Student: The target is the HigA family addiction module antidote protein: MKDLQDMVHGRKTRPAHPGEVISDILEDLEMTQTNFAEILGVSRRTVNEIIQGRRPVTVDMAIRIGKALGNGPQLWLNLQQKVDIWDAIQAHEEDYSKVTTIAS

The starting antibody Fv is: VH: EVQLVQSGAEVKKPGASVKVSCKASGYDFRKRVIHWVRQAPGQGLEWIGGILILVDRTYYRRKFQGRVTMTADTSTSTVYMELSSLRSEDTAVYYCARVYTSKGQTGNALDYWGQGTLVTVSS VL: DVQVTQSPSSLSASVGDRVTITCRSSQSVEDSQDDSVVSWYLHKPGKAPQLLIYDGSNRLSGVPDRFSGSGSGTDFTLTISSLQPEDFATYYCLQTLGSLSTFGQGTKVEIK

Predicted complex (target, then binder):
Amino acid sequence: MKDLQDMVHGRKTRPAHPGEVISDILEDLEMTQTNFAEILGVSRRTVNEIIQGRRPVTVDMAIRIGKALGNGPQLWLNLQQKVDIWDAIQAHEEDYSKVTTIAS
Amino acid sequence: EVQLVQSGAEVKKPGASVKVSCKASGYDFRKRVIHWVRQAPGQGLEWIGGILILVDRTYYRRKFQGRVTMTADTSTSTVYMELSSLRSEDTAVYYCARVYTSKGQTGNALDYWGQGTLVTVSS
Amino acid sequence: DVQVTQSPSSLSASVGDRVTITCRSSQSVEDSQDDSVVSWYLHKPGKAPQLLIYDGSNRLSGVPDRFSGSGSGTDFTLTISSLQPEDFATYYCLQTLGSLSTFGQGTKVEIK
């Protein structure tokens, strides 16, 4: 991928934070953040901050969530990575644009 | 319409056990959480514990740990609370209640309550 | 375990009065990885309790807007802005920390 826009797949808006997906799943399961936190073995504050987009999904959390929901850690890590790449490019576009692609 | 219908009043002797049932209807029983609360005569409300039915996990107030057991039967949409080694101070009205859920909710508020079951412990 | 104290234990008031009830936890949440969450209930003799406020400040659908909740940490408040005849009852807070919950001892609101 040679162009910064290719790295965000042509997006014009920020990708959904993994917390938004978790929030939708909890709504479908009719589960409170308190009960989900208990299942994951973490604090309710941790779950709330991820859902609000204030805390990233770490590898540890991706494993916990992936095991609890049965969909493995990679889904959650990929979602977090898309957000992180978008945010980094938006904040530092000029600096990254100075990086030259090496021709083969 | 959501309903929680509890079993009838019970009279027990000290040292016995009681098992109160709570039959749910009007919602997806497996997806929701049931808590149990009691009120002794002339006293306030006392939280006993709860059961997260989806994953069959229970939580009990320390005071009741070792004396209380909560179970669910998904085939009949019924939750049970069994309290053993009864004492006179266990005389109370026992309520089951459903944990309220909404998008973005964090806590375990109780929106629908059963009618209550009087358990009397007397010699 | 957490102890929860409501204040006052009882009060006398007239229709139209502003009523404030507080709910305080004995356990410091600064030493915990979690925060307390509070819900508020109205209870009349012979009836099951009725949920008014969840998650500290959110009114349940159908609850009149004269009821409001506020606070954080260890201190939470229920306010009734203009007391109505149907509001004479006992009020309870329920504090949840982790998976465990604790009721306050109750506040009886009586007609003056």

Tutor: Every structure and outcome here comes from computation rather than measurement.

Student: I number each chain sequentially, marking the binder's heavy and light chains H: and L: and leaving target residues unprefixed. Is it true that L:p.Ser99Asn would leave binding unaffected?

Tutor: Yes, predicted binding is essentially unaffected. In CDR-L3, L:Ser99 rests against the target's Glu38, and asparagine adds a hydrogen bond to it. Other contacts come and go with no net benefit, so the starting design remains the baseline.

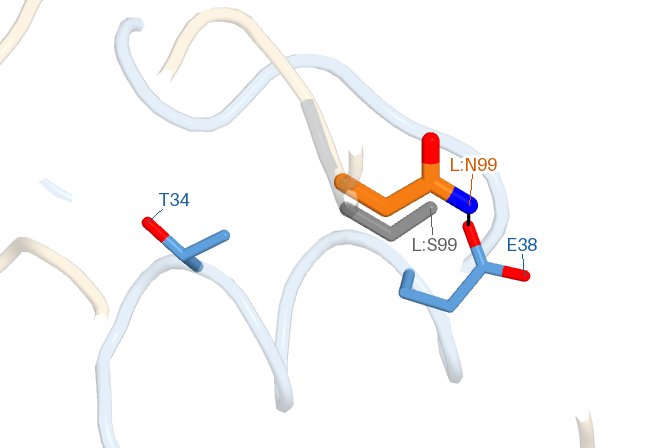
L:p.Ser99Asn is shown with the old side chain in gray, the new in orange, and target Thr34 and Glu38 in blue. Here and below, any dashes link polar atoms that lie close in one sampled model; a bond that most other predictions lack is treated as absent in the text.

Student: Does combining L:p.Thr96Arg with L:p.Ser99Asn reduce affinity?

Tutor: Yes, predicted affinity falls sharply. L:Thr96 in CDR-L3 only grazes Thr34, and the altered binder cannot be placed reliably on the target. Since the asparagine alone is tolerated, the bulky arginine is the likelier cause.

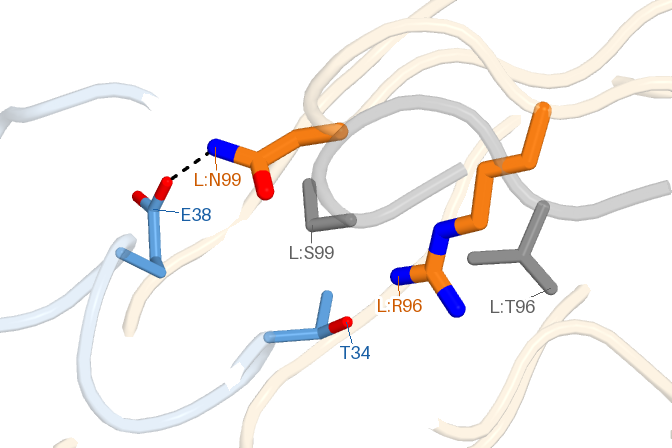
L:p.Thr96Arg and L:p.Ser99Asn appear with target Thr34 and Glu38.

Student: What's the binding verdict on L:p.Gln33Asn?

Tutor: Indifferent: no real change is predicted. Either amide at this CDR-L1 position merely brushes Ser43 and Arg45, so shortening it probably sacrifices little.

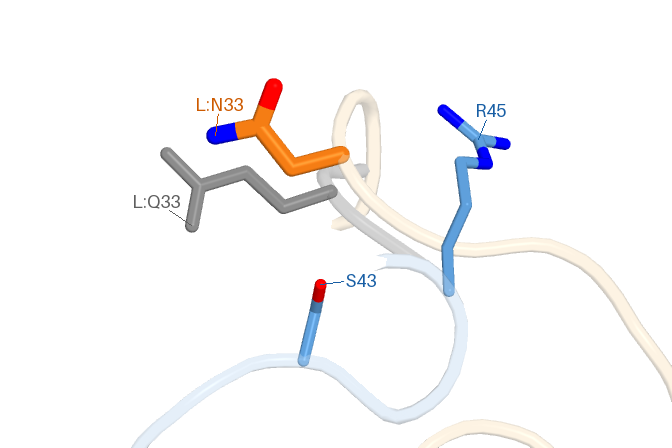
L:p.Gln33Asn appears with target Ser43 and Arg45.

Student: Would L:p.Ser32Thr leave binding unaffected?

Tutor: Yes, computed binding is about the same. The faint contact between this CDR-L1 serine and Arg45 fades with threonine, suggesting that it contributes little.

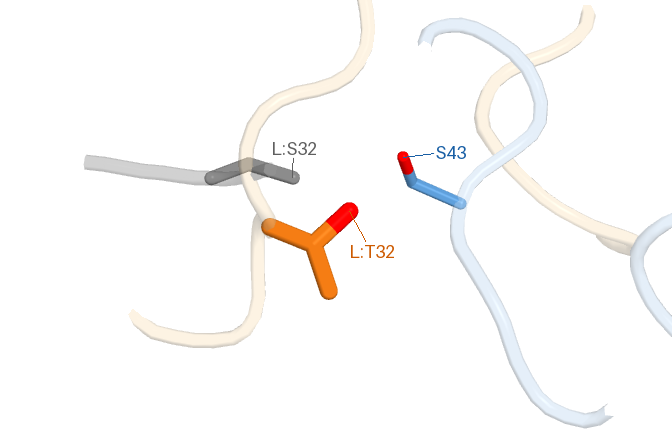
L:p.Ser32Thr appears with target Ser43.

Student: Does the candidate with H:p.Thr101Val and L:p.Gln33Asp have reduced affinity?

Tutor: No, modelled affinity seems steady. In CDR-H3, valine lies against Glu30 as the similarly shaped threonine does. In CDR-L1, aspartate turns a glancing contact with Ser43 into hydrogen bonding. Losses elsewhere, including the bond from H:Asn108 to Asn35, may offset that.

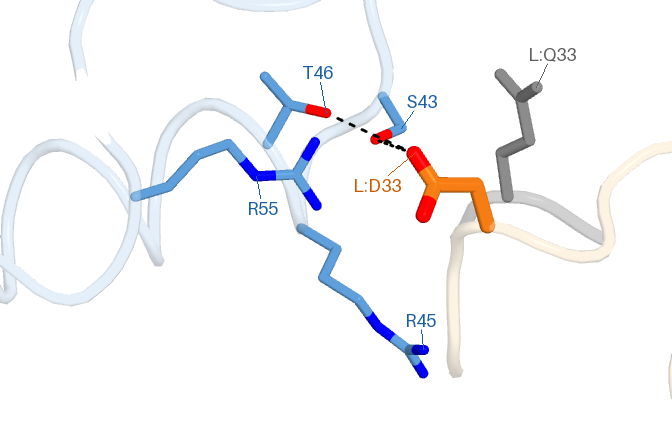
L:p.Gln33Asp appears with target Ser43, Arg45, Thr46 and Arg55.

Student: What's the verdict on H:p.Thr101Arg?

Tutor: Unfavorable: much weaker predicted binding. Threonine sits against Glu30 in a target loop, whereas arginine yields no trustworthy bound arrangement. Although its charge complements glutamate, the site may only have room for something compact, like threonine or valine.

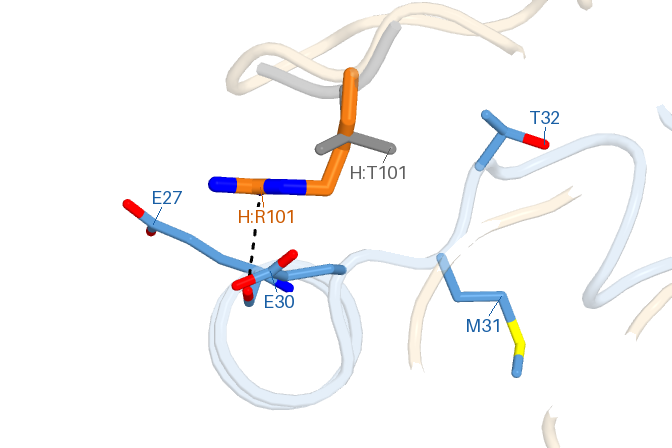
H:p.Thr101Arg appears with target Glu27, Glu30, Met31 and Thr32.

Student: Is it true that H:p.Thr106Gln would leave binding unaffected?

Tutor: No, binding is predicted to rise greatly. This CDR-H3 threonine touches Gln33 and hydrogen-bonds to Thr34 through its backbone. Glutamine keeps those contacts and also lies against Arg44 and Asn48, hydrogen-bonding to both. Its longer reach, with an amide that both donates and accepts hydrogen bonds, plausibly explains the gain. This candidate becomes the baseline.

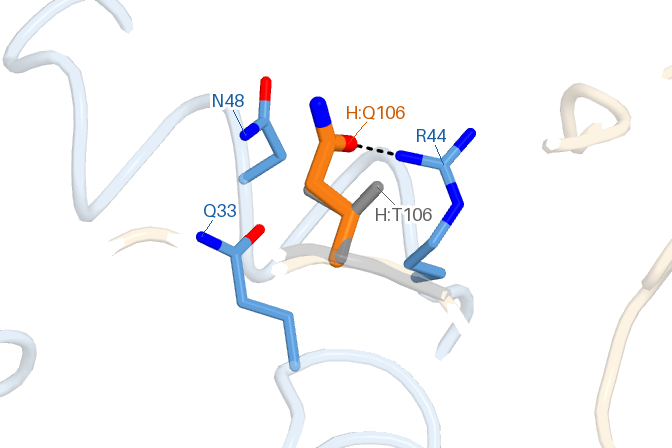
H:p.Thr106Gln appears with target Gln33, Arg44 and Asn48.

Student: Does L:p.Gly98Tyr reduce affinity?

Tutor: Yes, predicted affinity decreases. The CDR-L3 glycine hardly reaches Thr34, while tyrosine settles against Ser43. The added contact doesn't explain the decline; perhaps the loop needs glycine's flexibility.

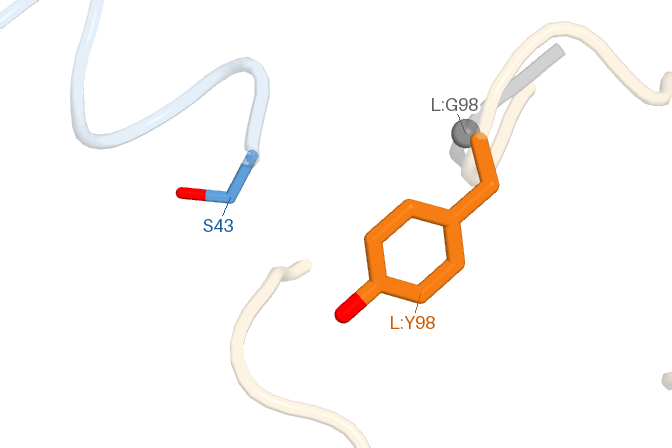
L:p.Gly98Tyr appears with target Ser43.

Student: What's the verdict on H:p.Lys103Arg together with L:p.Asp35Phe?

Tutor: Unfavorable: weaker binding is expected. In CDR-H3, arginine keeps lysine's salt bridge to Asp24 and adds one to Glu27. In CDR-L1, phenylalanine keeps a backbone hydrogen bond to Arg44 and leans on Arg45, but forfeits aspartate's salt bridges to both. Removing an acid beside these arginines may be the cost, though neither substitution is tested alone.

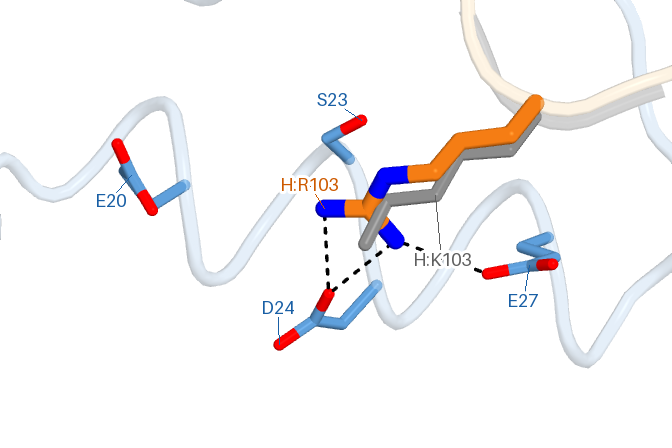
H:p.Lys103Arg appears with target Glu20, Ser23, Asp24 and Glu27.

Student: Would H:p.Arg57Ala leave binding unaffected?

Tutor: No, computed binding drops steeply. H:Arg57 in CDR-H2 lies along Glu38, pairing with its charge and hydrogen-bonding to its backbone. Alanine makes no lasting target contact, presumably lacking both the length and the charge to hold this helix residue.

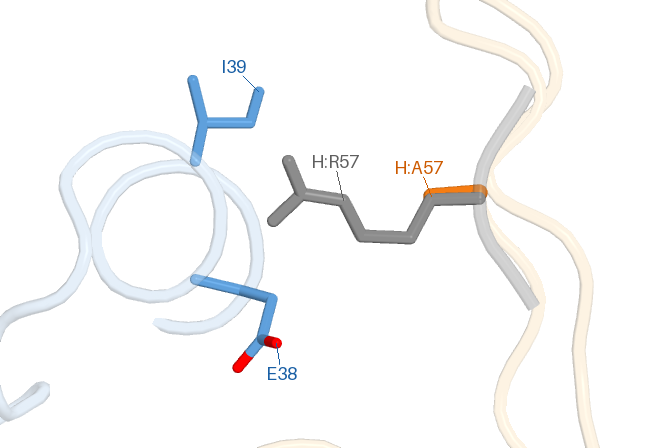
H:p.Arg57Ala appears with target Glu38 and Ile39.

Student: Does H:p.Leu52Ile reduce affinity?

Tutor: No, predicted affinity increases. Both isomers nestle against Asn35 and Ile39 from CDR-H2, so their own contacts don't explain the difference. Branching nearer the backbone may adjust the fit, and L:Ser99 now touches and hydrogen-bonds to Glu38. The isoleucine joins H:Gln106 in the baseline.

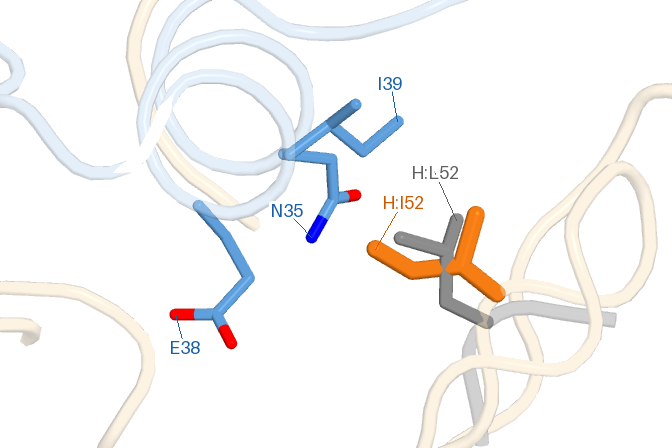
H:p.Leu52Ile appears with target Asn35, Glu38 and Ile39.

Student: What's the binding verdict on H:p.Tyr59Phe?

Tutor: Unfavorable: weaker modelled binding. This CDR-H2 tyrosine hydrogen-bonds to Asn35, which phenylalanine scarcely meets, and H:Ile52 also loses touch with Ile39. The hydroxyl appears to matter, since the ring alone cannot make that bond.

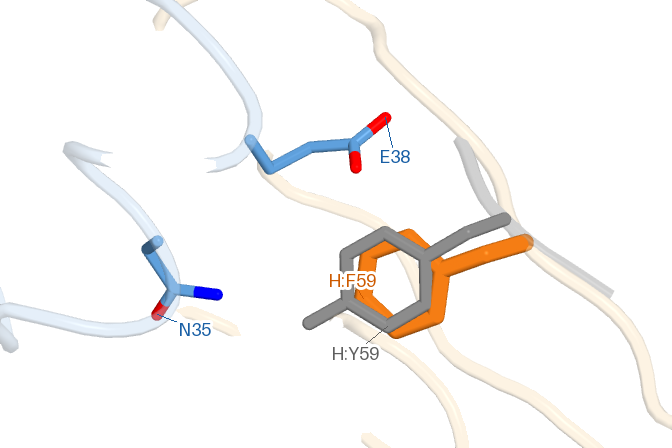
H:p.Tyr59Phe appears with target Asn35 and Glu38.

Student: Is it true that H:p.Val33Met would leave binding unaffected?

Tutor: No, binding is expected to drop. Valine in CDR-H1 just skims Asn35, while methionine presses against it. H:Asn108 gains a hydrogen bond to Asn35, but H:Tyr59 loses its own, H:Arg57 loses its Glu38 salt bridge, and H:Ile52 leaves Ile39. The longer side chain may crowd its neighbors.

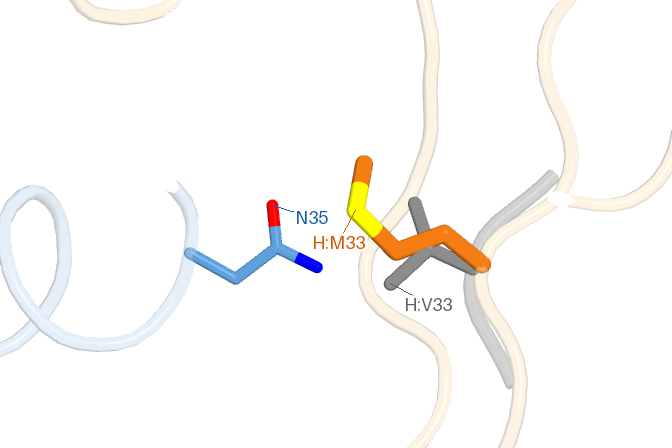
H:p.Val33Met appears with target Asn35.

Student: Does L:p.Ser32Ala reduce affinity?

Tutor: No, computed affinity seems steady. Serine's marginal contact with Arg45 becomes a hydrogen bond from alanine's backbone. With threonine also tolerated earlier, the choice among small side chains seems unimportant here. The baseline keeps serine.

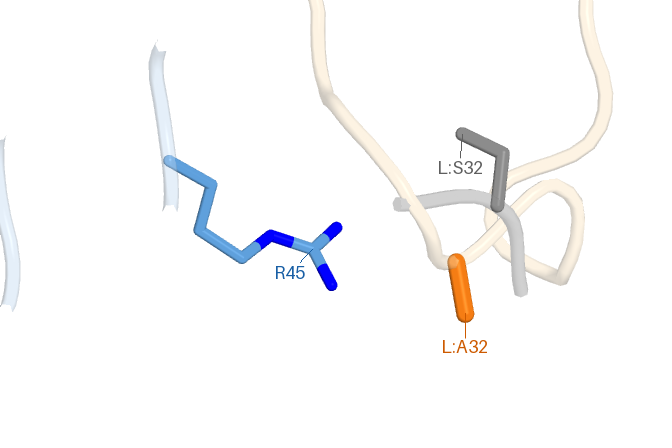
L:p.Ser32Ala appears with target Arg45.

Student: What's the verdict on H:p.Val33Thr with H:p.Gln105Thr?

Tutor: Favorable: stronger predicted binding. H:Thr33 is about valine's size, but its hydroxyl turns a slight contact with Asn35 into a hydrogen bond, and H:Asn108 bonds to Asn35 too. In CDR-H3, H:Thr105 gives up glutamine's contact with Thr32 while preserving the backbone bond to Gln33. Polarity without methionine's bulk may be what suits Asn35, but the credit belongs to the pair. Both enter the baseline.

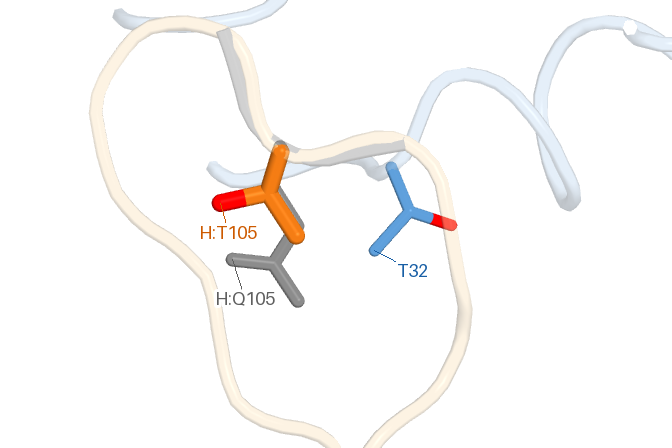
H:p.Gln105Thr appears with target Thr32.

Student: Would H:p.Lys103Asn with L:p.Ser99Asn leave binding unaffected?

Tutor: No, predicted binding drops. H:Asn103 touches Glu27 as lysine does, and L:Asn99 retains serine's hydrogen bond to Glu38, so the contacts offer no explanation. Losing positive charge near an acidic helix could matter, particularly as L:p.Ser99Asn is neutral on the starting design, but this candidate doesn't separate the two.

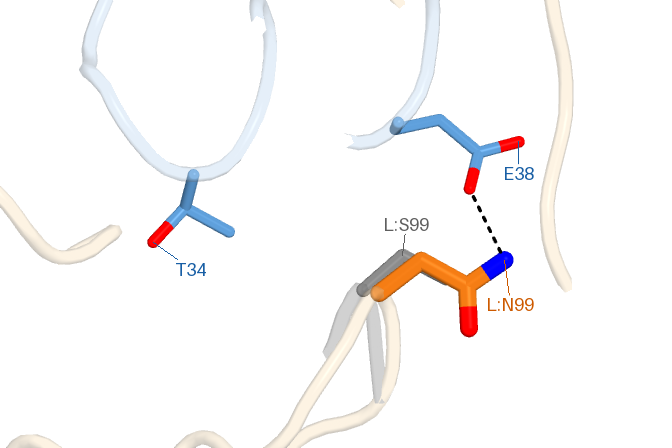
L:p.Ser99Asn appears with target Thr34 and Glu38.

Student: Which candidate is best overall?

Tutor: The one carrying H:p.Val33Thr, H:p.Leu52Ile, H:p.Gln105Thr and H:p.Thr106Gln. It has a confidently modelled interface and is predicted to bind far better than the start: VH: EVQLVQSGAEVKKPGASVKVSCKASGYDFRKRTIHWVRQAPGQGLEWIGGIIILVDRTYYRRKFQGRVTMTADTSTSTVYMELSSLRSEDTAVYYCARVYTSKGTQGNALDYWGQGTLVTVSS VL: DVQVTQSPSSLSASVGDRVTITCRSSQSVEDSQDDSVVSWYLHKPGKAPQLLIYDGSNRLSGVPDRFSGSGSGTDFTLTISSLQPEDFATYYCLQTLGSLSTFGQGTKVEIK

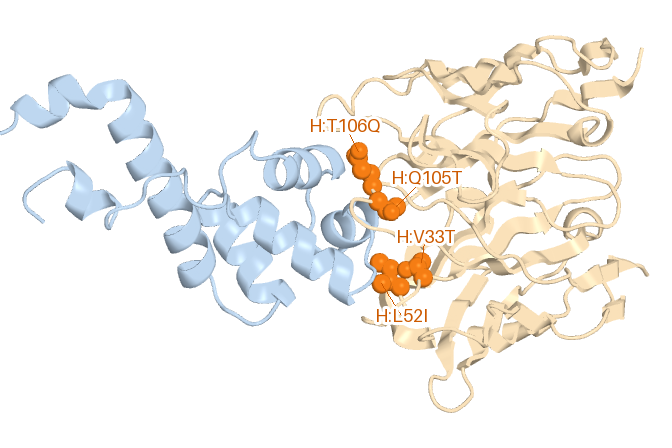
The final complex shows the target in pale blue and the binder in pale orange, with side chains that differ from the start as orange spheres.

Student: What does this target want from a binder?

Tutor: The predictions most clearly favor glutamine at H:106, long enough to hydrogen-bond to Arg44 and Asn48, and arginine at H:57 to hold Glu38. Around Asn35, they favor the hydroxyl of H:Tyr59, the branched hydrophobic H:Ile52 and the small polar H:Thr33, the last assessed only alongside H:Thr105. H:Asn108 and the CDR-H3 backbone supply further hydrogen bonds along Thr32 to Asn35.

The favored design also matches charges, with H:Arg32 and H:Lys103 facing Glu30 and Glu27, and L:Asp34 and L:Asp35 beside the patch formed by Arg44 and Arg45. Paired substitutions that remove the charge at H:103 or L:35 fare worse, so those are safer kept. Small changes at L:32, L:33 and L:99 appear tolerated. The predictions argue against trimming H:Arg57, removing the hydroxyl of H:Tyr59, or putting bulky side chains at H:33, H:101 and L:98, and probably at L:96.